# Mutating a nanobody against a Gemella UPF0122 protein

The target is the UPF0122 protein HMPREF1983_00499 from Gemella, or possibly one domain of it. The binder is a nanobody (VHH) that meets it at a mostly helical site.

Target sequence: MEIEKIIQITQLYDFYSELLSEKQKQYLNDYFFYDLSLTEISENYSISKQAVSNNIKRTVAELEQFEEKLNLIKLNNERLFLLNEIKKITDNRDILDYIYQLEKLEN

Starting nanobody: EVQLVESGGGLVQPGRSLTLSCAASGSISGSDYMGWYRQAPGKQRELVAAIHNDYPLPADSVKGRFTISRDNAKNSIYLQMNSLRPEDTALYYCARLYIFSPPNNYWGQGTQVTVSS

The site includes a helical stretch from target I3 to D14, which mixes aliphatic side chains with polar ones such as target Q8 and Q11. Target F33 to D35 and helical residues from target I73 to K88 also contribute. Below, target residues are always labelled as such, and all others belong to the nanobody, which is numbered sequentially along its chain.

At the start, Y33 in CDR1 lies against target I7, T10 and Q11, and both Y33 and H52 hydrogen-bond to target D14. L47, L57 and A59 gather around target I3, while Y55 meets target F33. In CDR3, I99 rests on target I7 and Q8, and F100 sits among target Q8, Q11, L12 and I73.

All structures and binding effects here are computed, not measured.

## Round 1: A59V/S101Y

A59V/S101Y ranks lower than the starting nanobody, which remains the working design. Before the change, A59 in CDR2 contacts target I3, and S101 in CDR3 grazes target K74 and N77. Both replacements add bulk, so crowding is possible, but the variant cannot be placed reliably enough to tell.

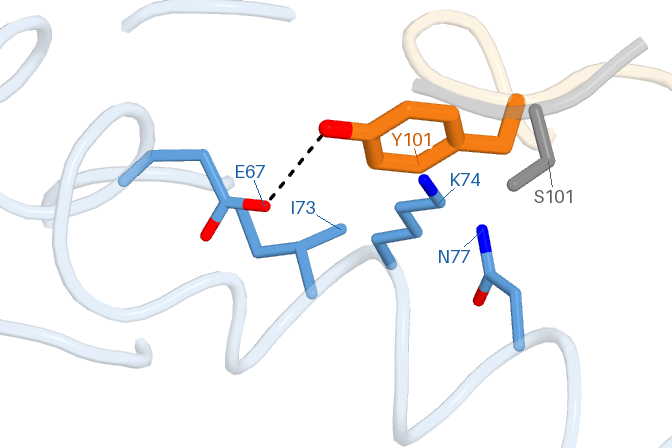
S101Y is shown with the old side chain in gray, the new one in orange, and target E67, I73, K74 and N77 in blue. Here and below, any dashes link polar atoms that lie close in one sampled model; the text goes by what most predictions agree on, which may be fewer bonds.

## Round 2: P58Y/Y98F/I99P

Predicted affinity rises with P58Y/Y98F/I99P, and this becomes the working design. P99 keeps isoleucine's contacts with target I7 and Q8, reaches target Q11, and forms a backbone hydrogen bond to target Q8. Positions 58 and 98 still only brush target I3 and N77, respectively.

Elsewhere, hydrogen bonds appear from S101 to target N77 and from Y106 to target N84, while E1 loses its salt bridge to target K88 and A59 loosens from target I3. Proline may hold CDR3 in a suitable shape, though its effect is not separated from the other mutations.

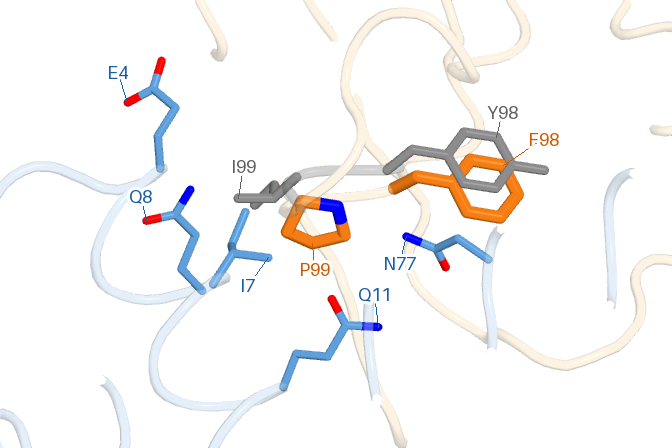
I99P and Y98F appear with target E4, I7, Q8, Q11 and N77.

## Round 3: Y33R/A50G

Y33R/A50G ranks far lower and is dropped. In the working design, Y33 lies against target I7 and Q11 and hydrogen-bonds to target D14 and the target Q11 backbone, while A50 also touches target I7. Losing both the ring and the methyl group may uncover that isoleucine, but the variant has no dependable bound structure to confirm it.

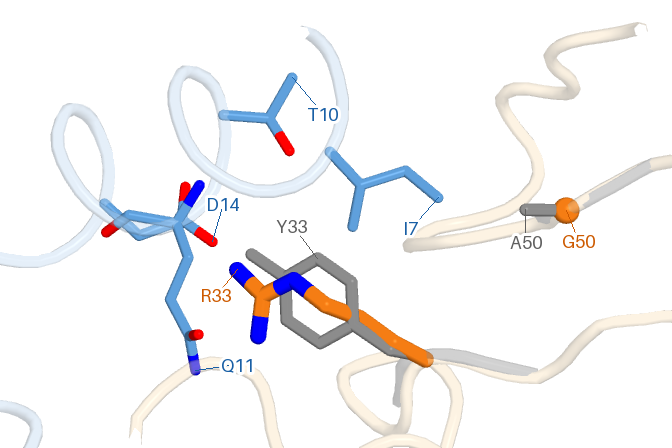
Y33R and A50G are laid onto the earlier design's pose beside target I7, T10, Q11 and D14.

## Round 4: Y33V/Y58H/P99Q

With Y33V/Y58H/P99Q, predicted affinity is about level, so the working design stays. V33 still contacts target I7 and Q11 but lacks tyrosine's hydrogen bonds. Q99 covers the same residues as proline, with its backbone hydrogen bond now going to target N77, and H58 remains peripheral. H52 switches its hydrogen bond from target D14 to target T10 and settles against target T10 and Q11, which may offset the losses.

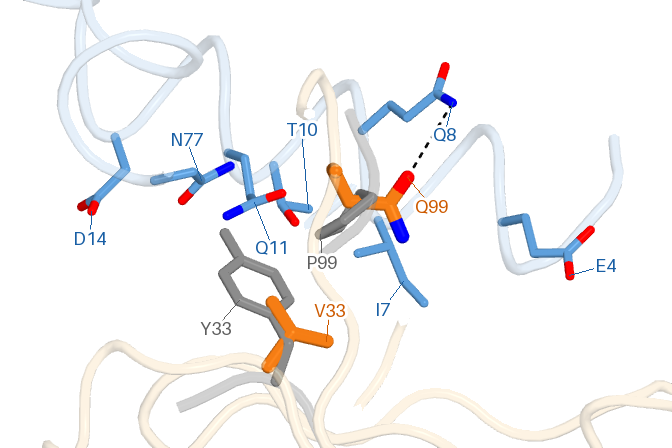
P99Q and Y33V are drawn with target I7, Q8, T10, Q11, D14 and N77.

## Round 5: P99L/F100G

Predicted affinity falls with P99L/F100G, and neither mutation is kept. L99 touches target Q8, Q11 and I73 but lacks proline's backbone hydrogen bond. G100 makes no lasting contact where phenylalanine lay among target Q8, Q11, L12 and I73. Emptying that partly hydrophobic spot is a plausible cost, although either mutation could contribute.

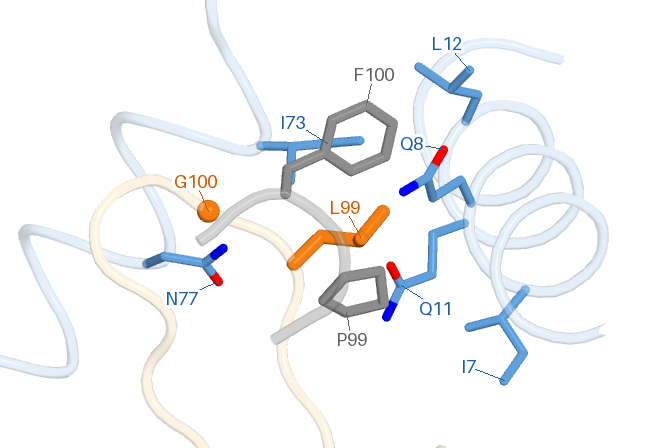
P99L and F100G are shown with target I7, Q8, Q11, L12 and I73.

## Round 6: P103G

P103G ranks higher and joins the working design. Neither proline nor glycine at this CDR3 position has a stable contact with the target, so the contacts do not explain the gain. Glycine may let the loop adopt backbone angles that proline forbids.

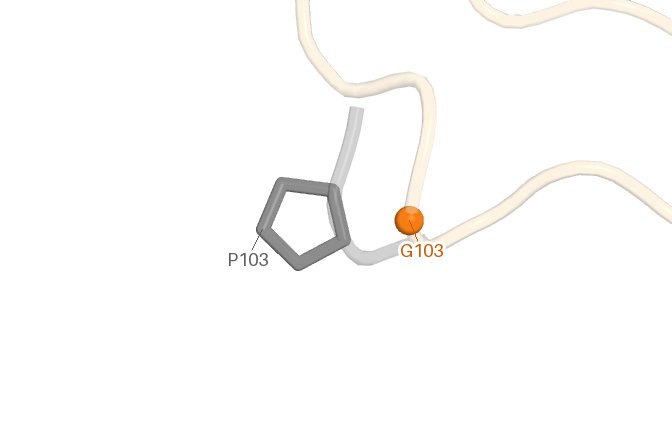
P103G is shown with no target residue near enough to draw.

## Round 7: H52S/Y55I

The CDR2 pair H52S/Y55I ranks lower and is set aside. S52 loses histidine's hydrogen bond to target D14, although N53 picks one up. Y33 also loses its bonds to the backbone of target T10 and Q11. I55 still meets target F33, but without an aromatic ring. Either the disturbed polar network or the missing ring could account for the drop.

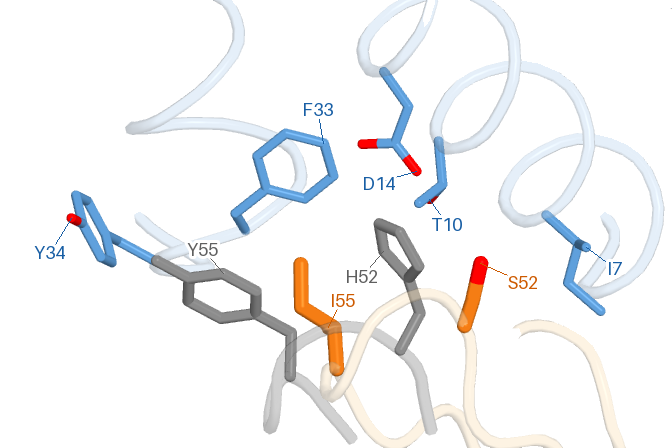
H52S and Y55I appear with target I7, T10, D14, F33 and Y34.

## Round 8: N104R

N104R leaves predicted affinity about unchanged and is not adopted here. N104 in CDR3 only skims target N77, whereas arginine forms a salt bridge with target E78 and lies against target F81. Y33 meanwhile loses its bond to the target T10 backbone. The new salt bridge may only just repay the cost of desolvating and ordering a long, charged side chain.

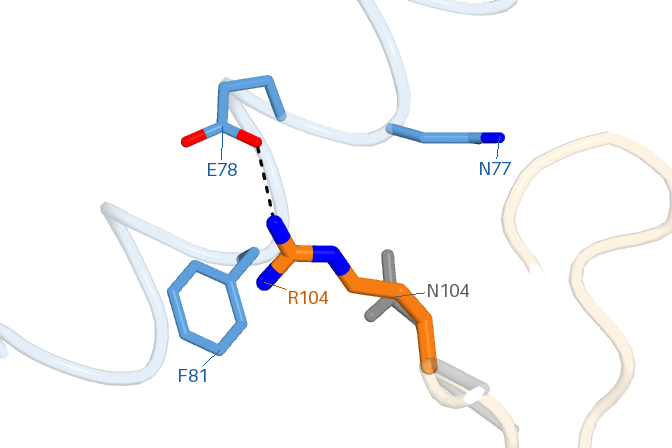
N104R is drawn beside target N77, E78 and F81.

## Round 9: Y33P/H52S/F100L

Y33P/H52S/F100L ranks lower, leaving the working design as it is. P33 and S52 retain only faint contacts, and their predecessors' hydrogen bonds to target T10, Q11 and D14 are gone. L100 keeps target Q8 and I73 and adds target E67, but gives up target Q11 and L12. The nanobody also shifts on the target, making the loss hard to assign to one mutation.

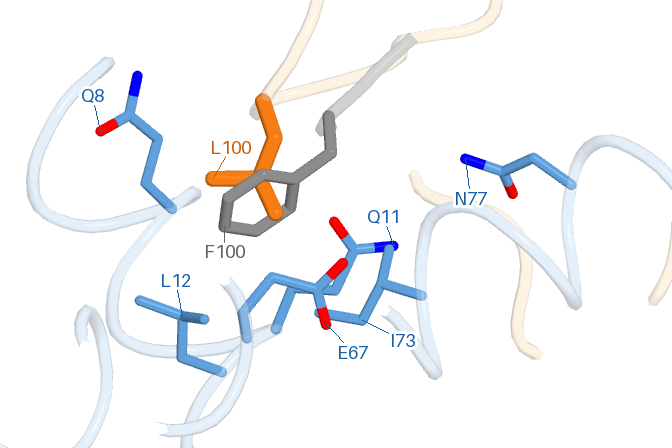
F100L is shown among target Q8, Q11, L12, E67, I73 and N77.

## Round 10: A59M/P99H

Predicted affinity falls sharply with A59M/P99H, and the pair is discarded. A59 has only a glancing contact with target I3, while P99 fits against target I7, Q8 and Q11. The larger replacements may not fit, but the variant's placement is too uncertain to show a cause.

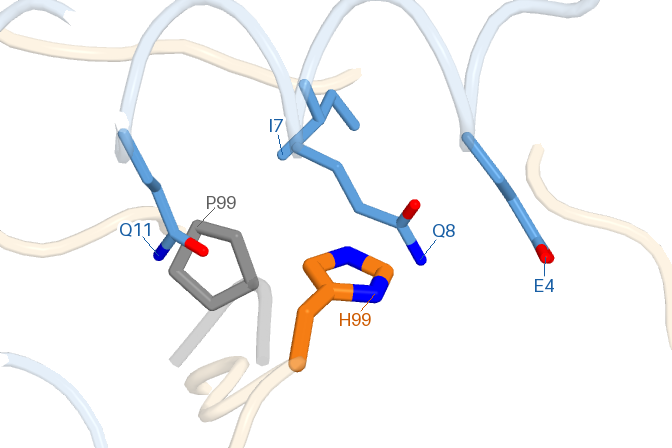
P99H appears with target E4, I7, Q8 and Q11.

## Round 11: F98L

F98L ranks about the same, and F98 stays. The phenylalanine lightly touches target N77 and L80, and leucine grazes only target N77. Hydrogen bonds from Y33 to the target T10 backbone and from S101 to target N77 disappear without evident cost. This edge of CDR3 does not seem to need a ring in this design.

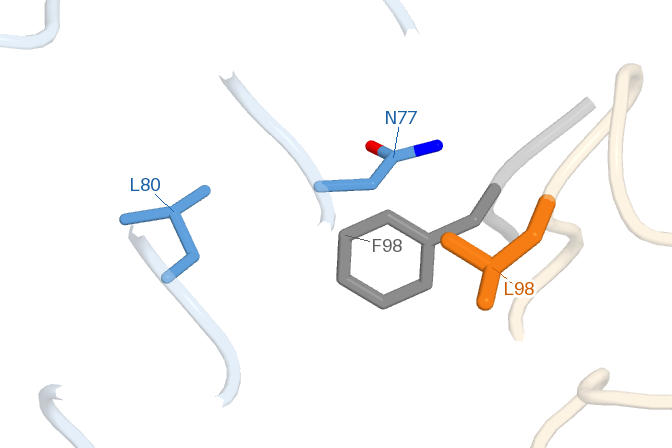
F98L is drawn with target N77 and L80.

## Round 12: L57A

With L57A, predicted affinity rises, and the mutation is carried forward. Leucine at this CDR2 position spans target I3, I6 and I7, while alanine reaches only target I3. Contacts of Y33 with target T10 and A50 with target I7 also recede, as does the S101 hydrogen bond to target N77. These losses do not explain the gain, but leucine may have been a strained fit against the helix.

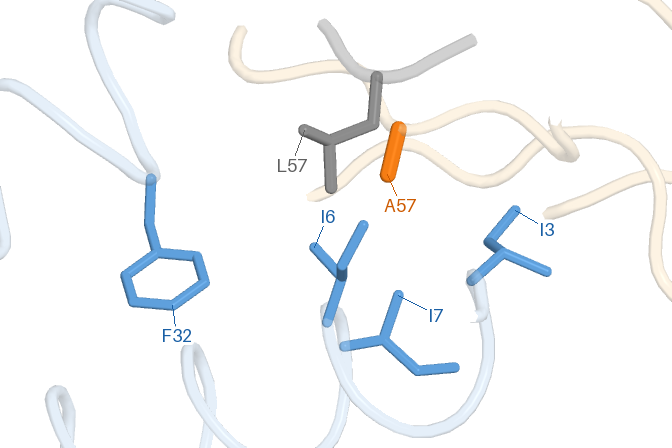
L57A is shown beside target I3, I6, I7 and F32.

## Round 13: S101D/N104R

S101D/N104R ranks higher and becomes the working design. D101, like serine, just brushes target N77. Position 104 goes from no stable contact to light contact with target N77, E78 and F81, without the salt bridge of round 8.

Such faint contacts explain little, and the charges may act through loop shape or longer-range electrostatics. N104R alone is neutral in round 8, but that design still has L57, so S101D cannot take sole credit.

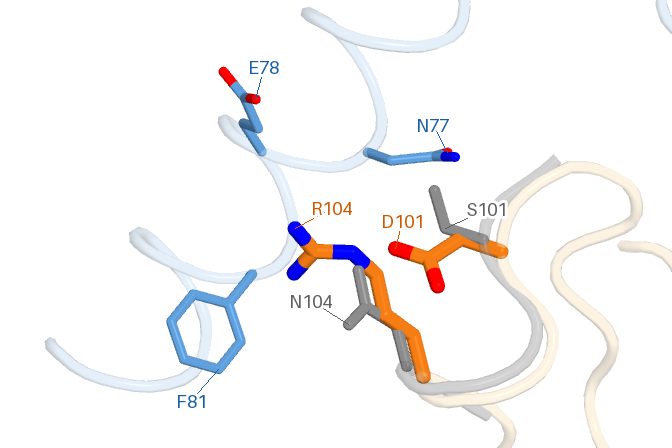
N104R and S101D appear with target N77, E78 and F81.

## Round 14: G30D/P99I

Predicted affinity falls for G30D/P99I, which is not kept. Position 30 in CDR1 has no lasting target contact in either form. I99 covers target I7, Q8 and Q11 as proline does but loses the backbone hydrogen bond to target Q8, and L47 leaves target E4. This fits a useful role for proline, though an indirect cost from D30 remains possible.

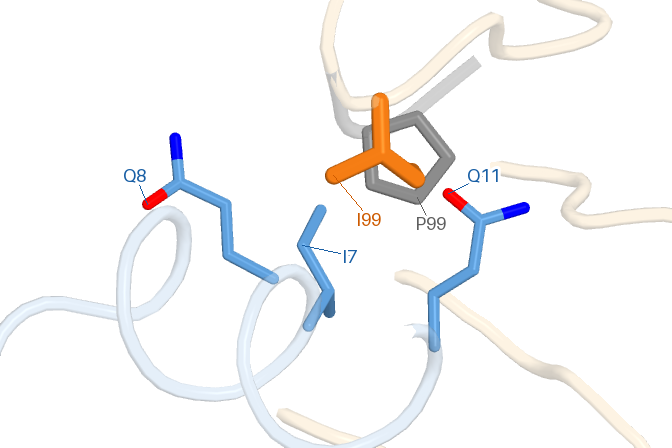
P99I is drawn with target I7, Q8 and Q11.

## Round 15: A57V/F98M

A57V/F98M ranks lower, so the working design stands. V57 regains target I6 and I7, A50 returns to target I7, and M98 rests on target N77 as phenylalanine does. As in round 12, the design with broader contact at position 57 fares worse. That suggests a preference for a small residue, although M98 may share the cost.

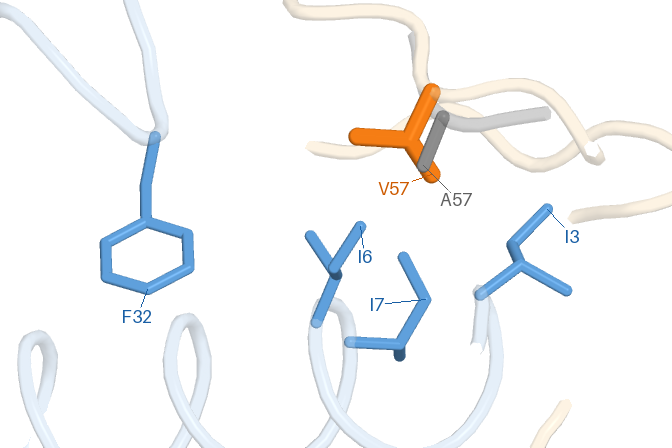
A57V is shown with target I3, I6, I7 and F32.

## Round 16: A50V

Predicted affinity holds roughly steady with A50V, and alanine is retained. A50 in CDR2 sits at the fringe of target I3 and I7, while valine makes firmer contact with target I7. There appears to be room for a branched side chain but little reward for it.

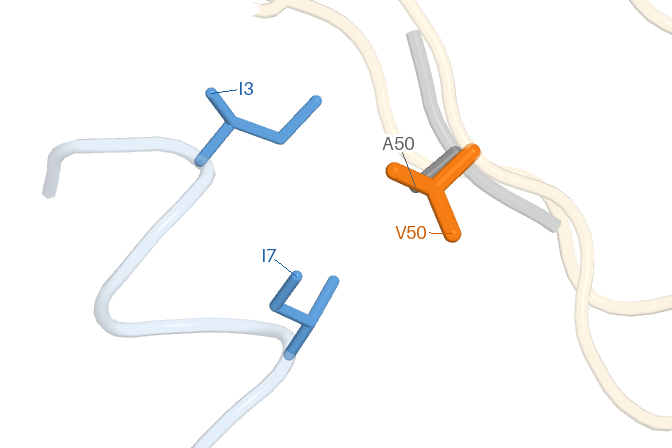
A50V appears beside target I3 and I7.

## Round 17: Y33P/H52S

Y33P/H52S ranks about level with the working design and is not adopted. P33 only grazes target Q11 and S52 target T10, and both positions lose their hydrogen bonds. N53 bonds to target D14 instead, and A57 reaches target I6, which may compensate. The result points toward F100L as the liability in round 9, and more tentatively toward Y55I in round 7, though the working design has changed since then.

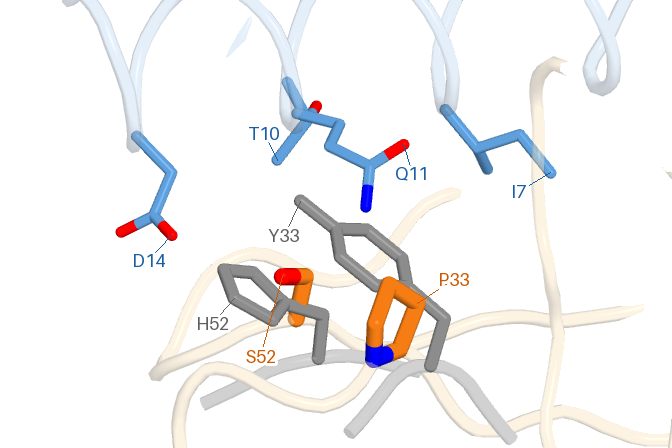
Y33P and H52S are drawn with target I7, T10, Q11 and D14.

## Round 18: Y33T/P99A

Y33T/P99A ranks far lower and is rejected. T33 hydrogen-bonds to target Q11 but loses tyrosine's packing and its bond to target D14. A99 retains only its contact with target Q8, without the backbone hydrogen bond. Shrinking both side chains may leave target I7 and Q11 poorly covered, even though A50 and H52 move in against them.

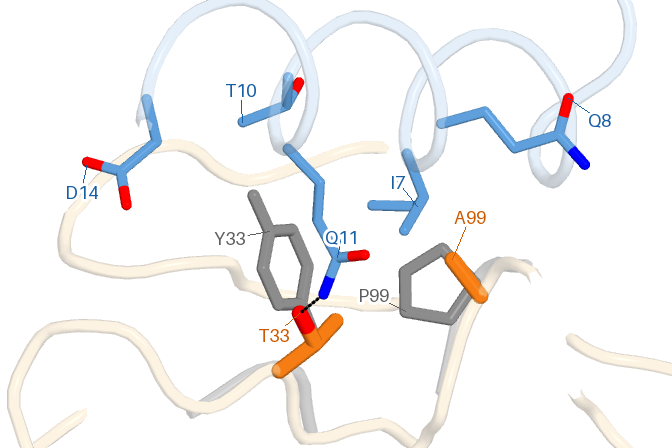
Y33T and P99A are shown with target I7, Q8, T10, Q11 and D14.

## Round 19: F98Y/F100S

Predicted affinity falls steeply with F98Y/F100S, and the working design is unchanged. Y98 moves from target N77 to target L80. S100 hydrogen-bonds to target N77 but abandons target Q8, L12 and I73, and R104 gains a bond to the target N77 backbone. The new polar contacts seem a poor substitute for the ring at position 100, although the effect of Y98 is not isolated.

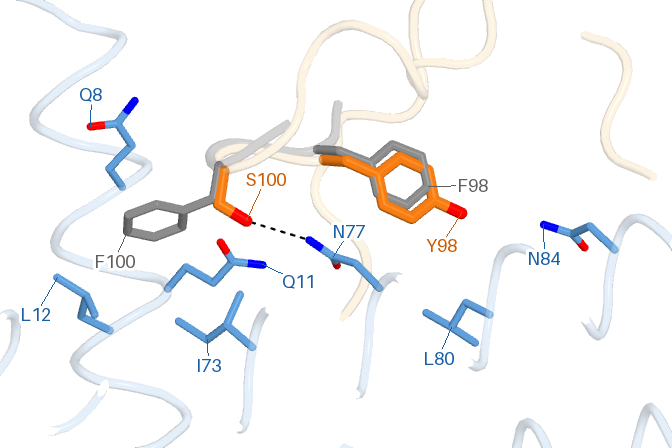
F100S and F98Y appear with target Q8, L12, I73, N77 and L80.

## The resulting design

The best design overall is the one from round 13, carrying L57A/P58Y/Y98F/I99P/S101D/P103G/N104R. It ranks far higher than the starting nanobody, and its interface is predicted with confidence.

Final nanobody: EVQLVESGGGLVQPGRSLTLSCAASGSISGSDYMGWYRQAPGKQRELVAAIHNDYPAYADSVKGRFTISRDNAKNSIYLQMNSLRPEDTALYYCARLFPFDPGRNYWGQGTQVTVSS

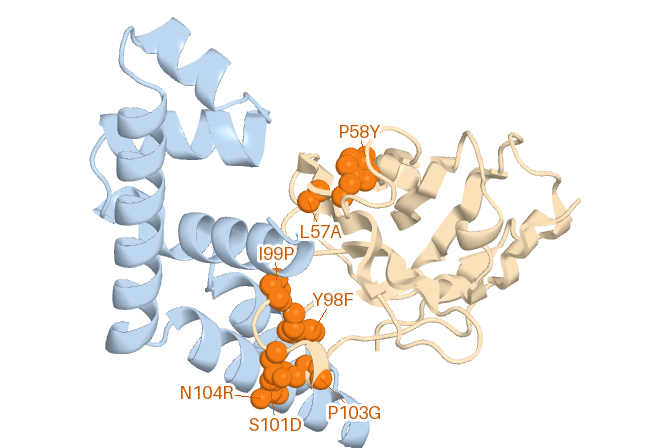
The whole final complex shows the target in pale blue and the nanobody in pale orange, with side chains that differ from the start as orange spheres.

## What this target wants from a binder

The predictions favor a CDR3 with P99 against target I7, Q8 and Q11, making a backbone hydrogen bond to target Q8, and a large aromatic F100 reaching target L12 and I73. Every variant that replaces F100 ranks lower, though each carries other mutations. At position 99, glutamine is tolerated in one combination, while combinations containing leucine, isoleucine, histidine or alanine fare worse. Further along the loop, the predictions favor a flexible G103 and the charged pair D101/R104, despite their sparse contacts.

Near target I3, where framework L47 also sits, a small alanine at position 57 is preferred to leucine. Position 50 accepts alanine or valine. Y33 covers target I7 and Q11 and joins H52 in bonding to target D14. Both can be replaced in some combinations, possibly because neighbors compensate, but Y33R/A50G and Y33T/P99A carry large predicted costs.

The modelled interface is completed by aromatic Y55 against target F33, F98 against target N77, a salt bridge from framework K63 to target D35, and a hydrogen bond from Y106 to target N84. Leucine is tolerated at position 98 in an earlier design, and K63 and Y106 are untested.

The predictions argue against shrinking F100, enlarging position 57, or stripping several side chains away from target I7 and Q11 at once. An added salt bridge or hydrophobic contact does not by itself ensure that predicted affinity rises.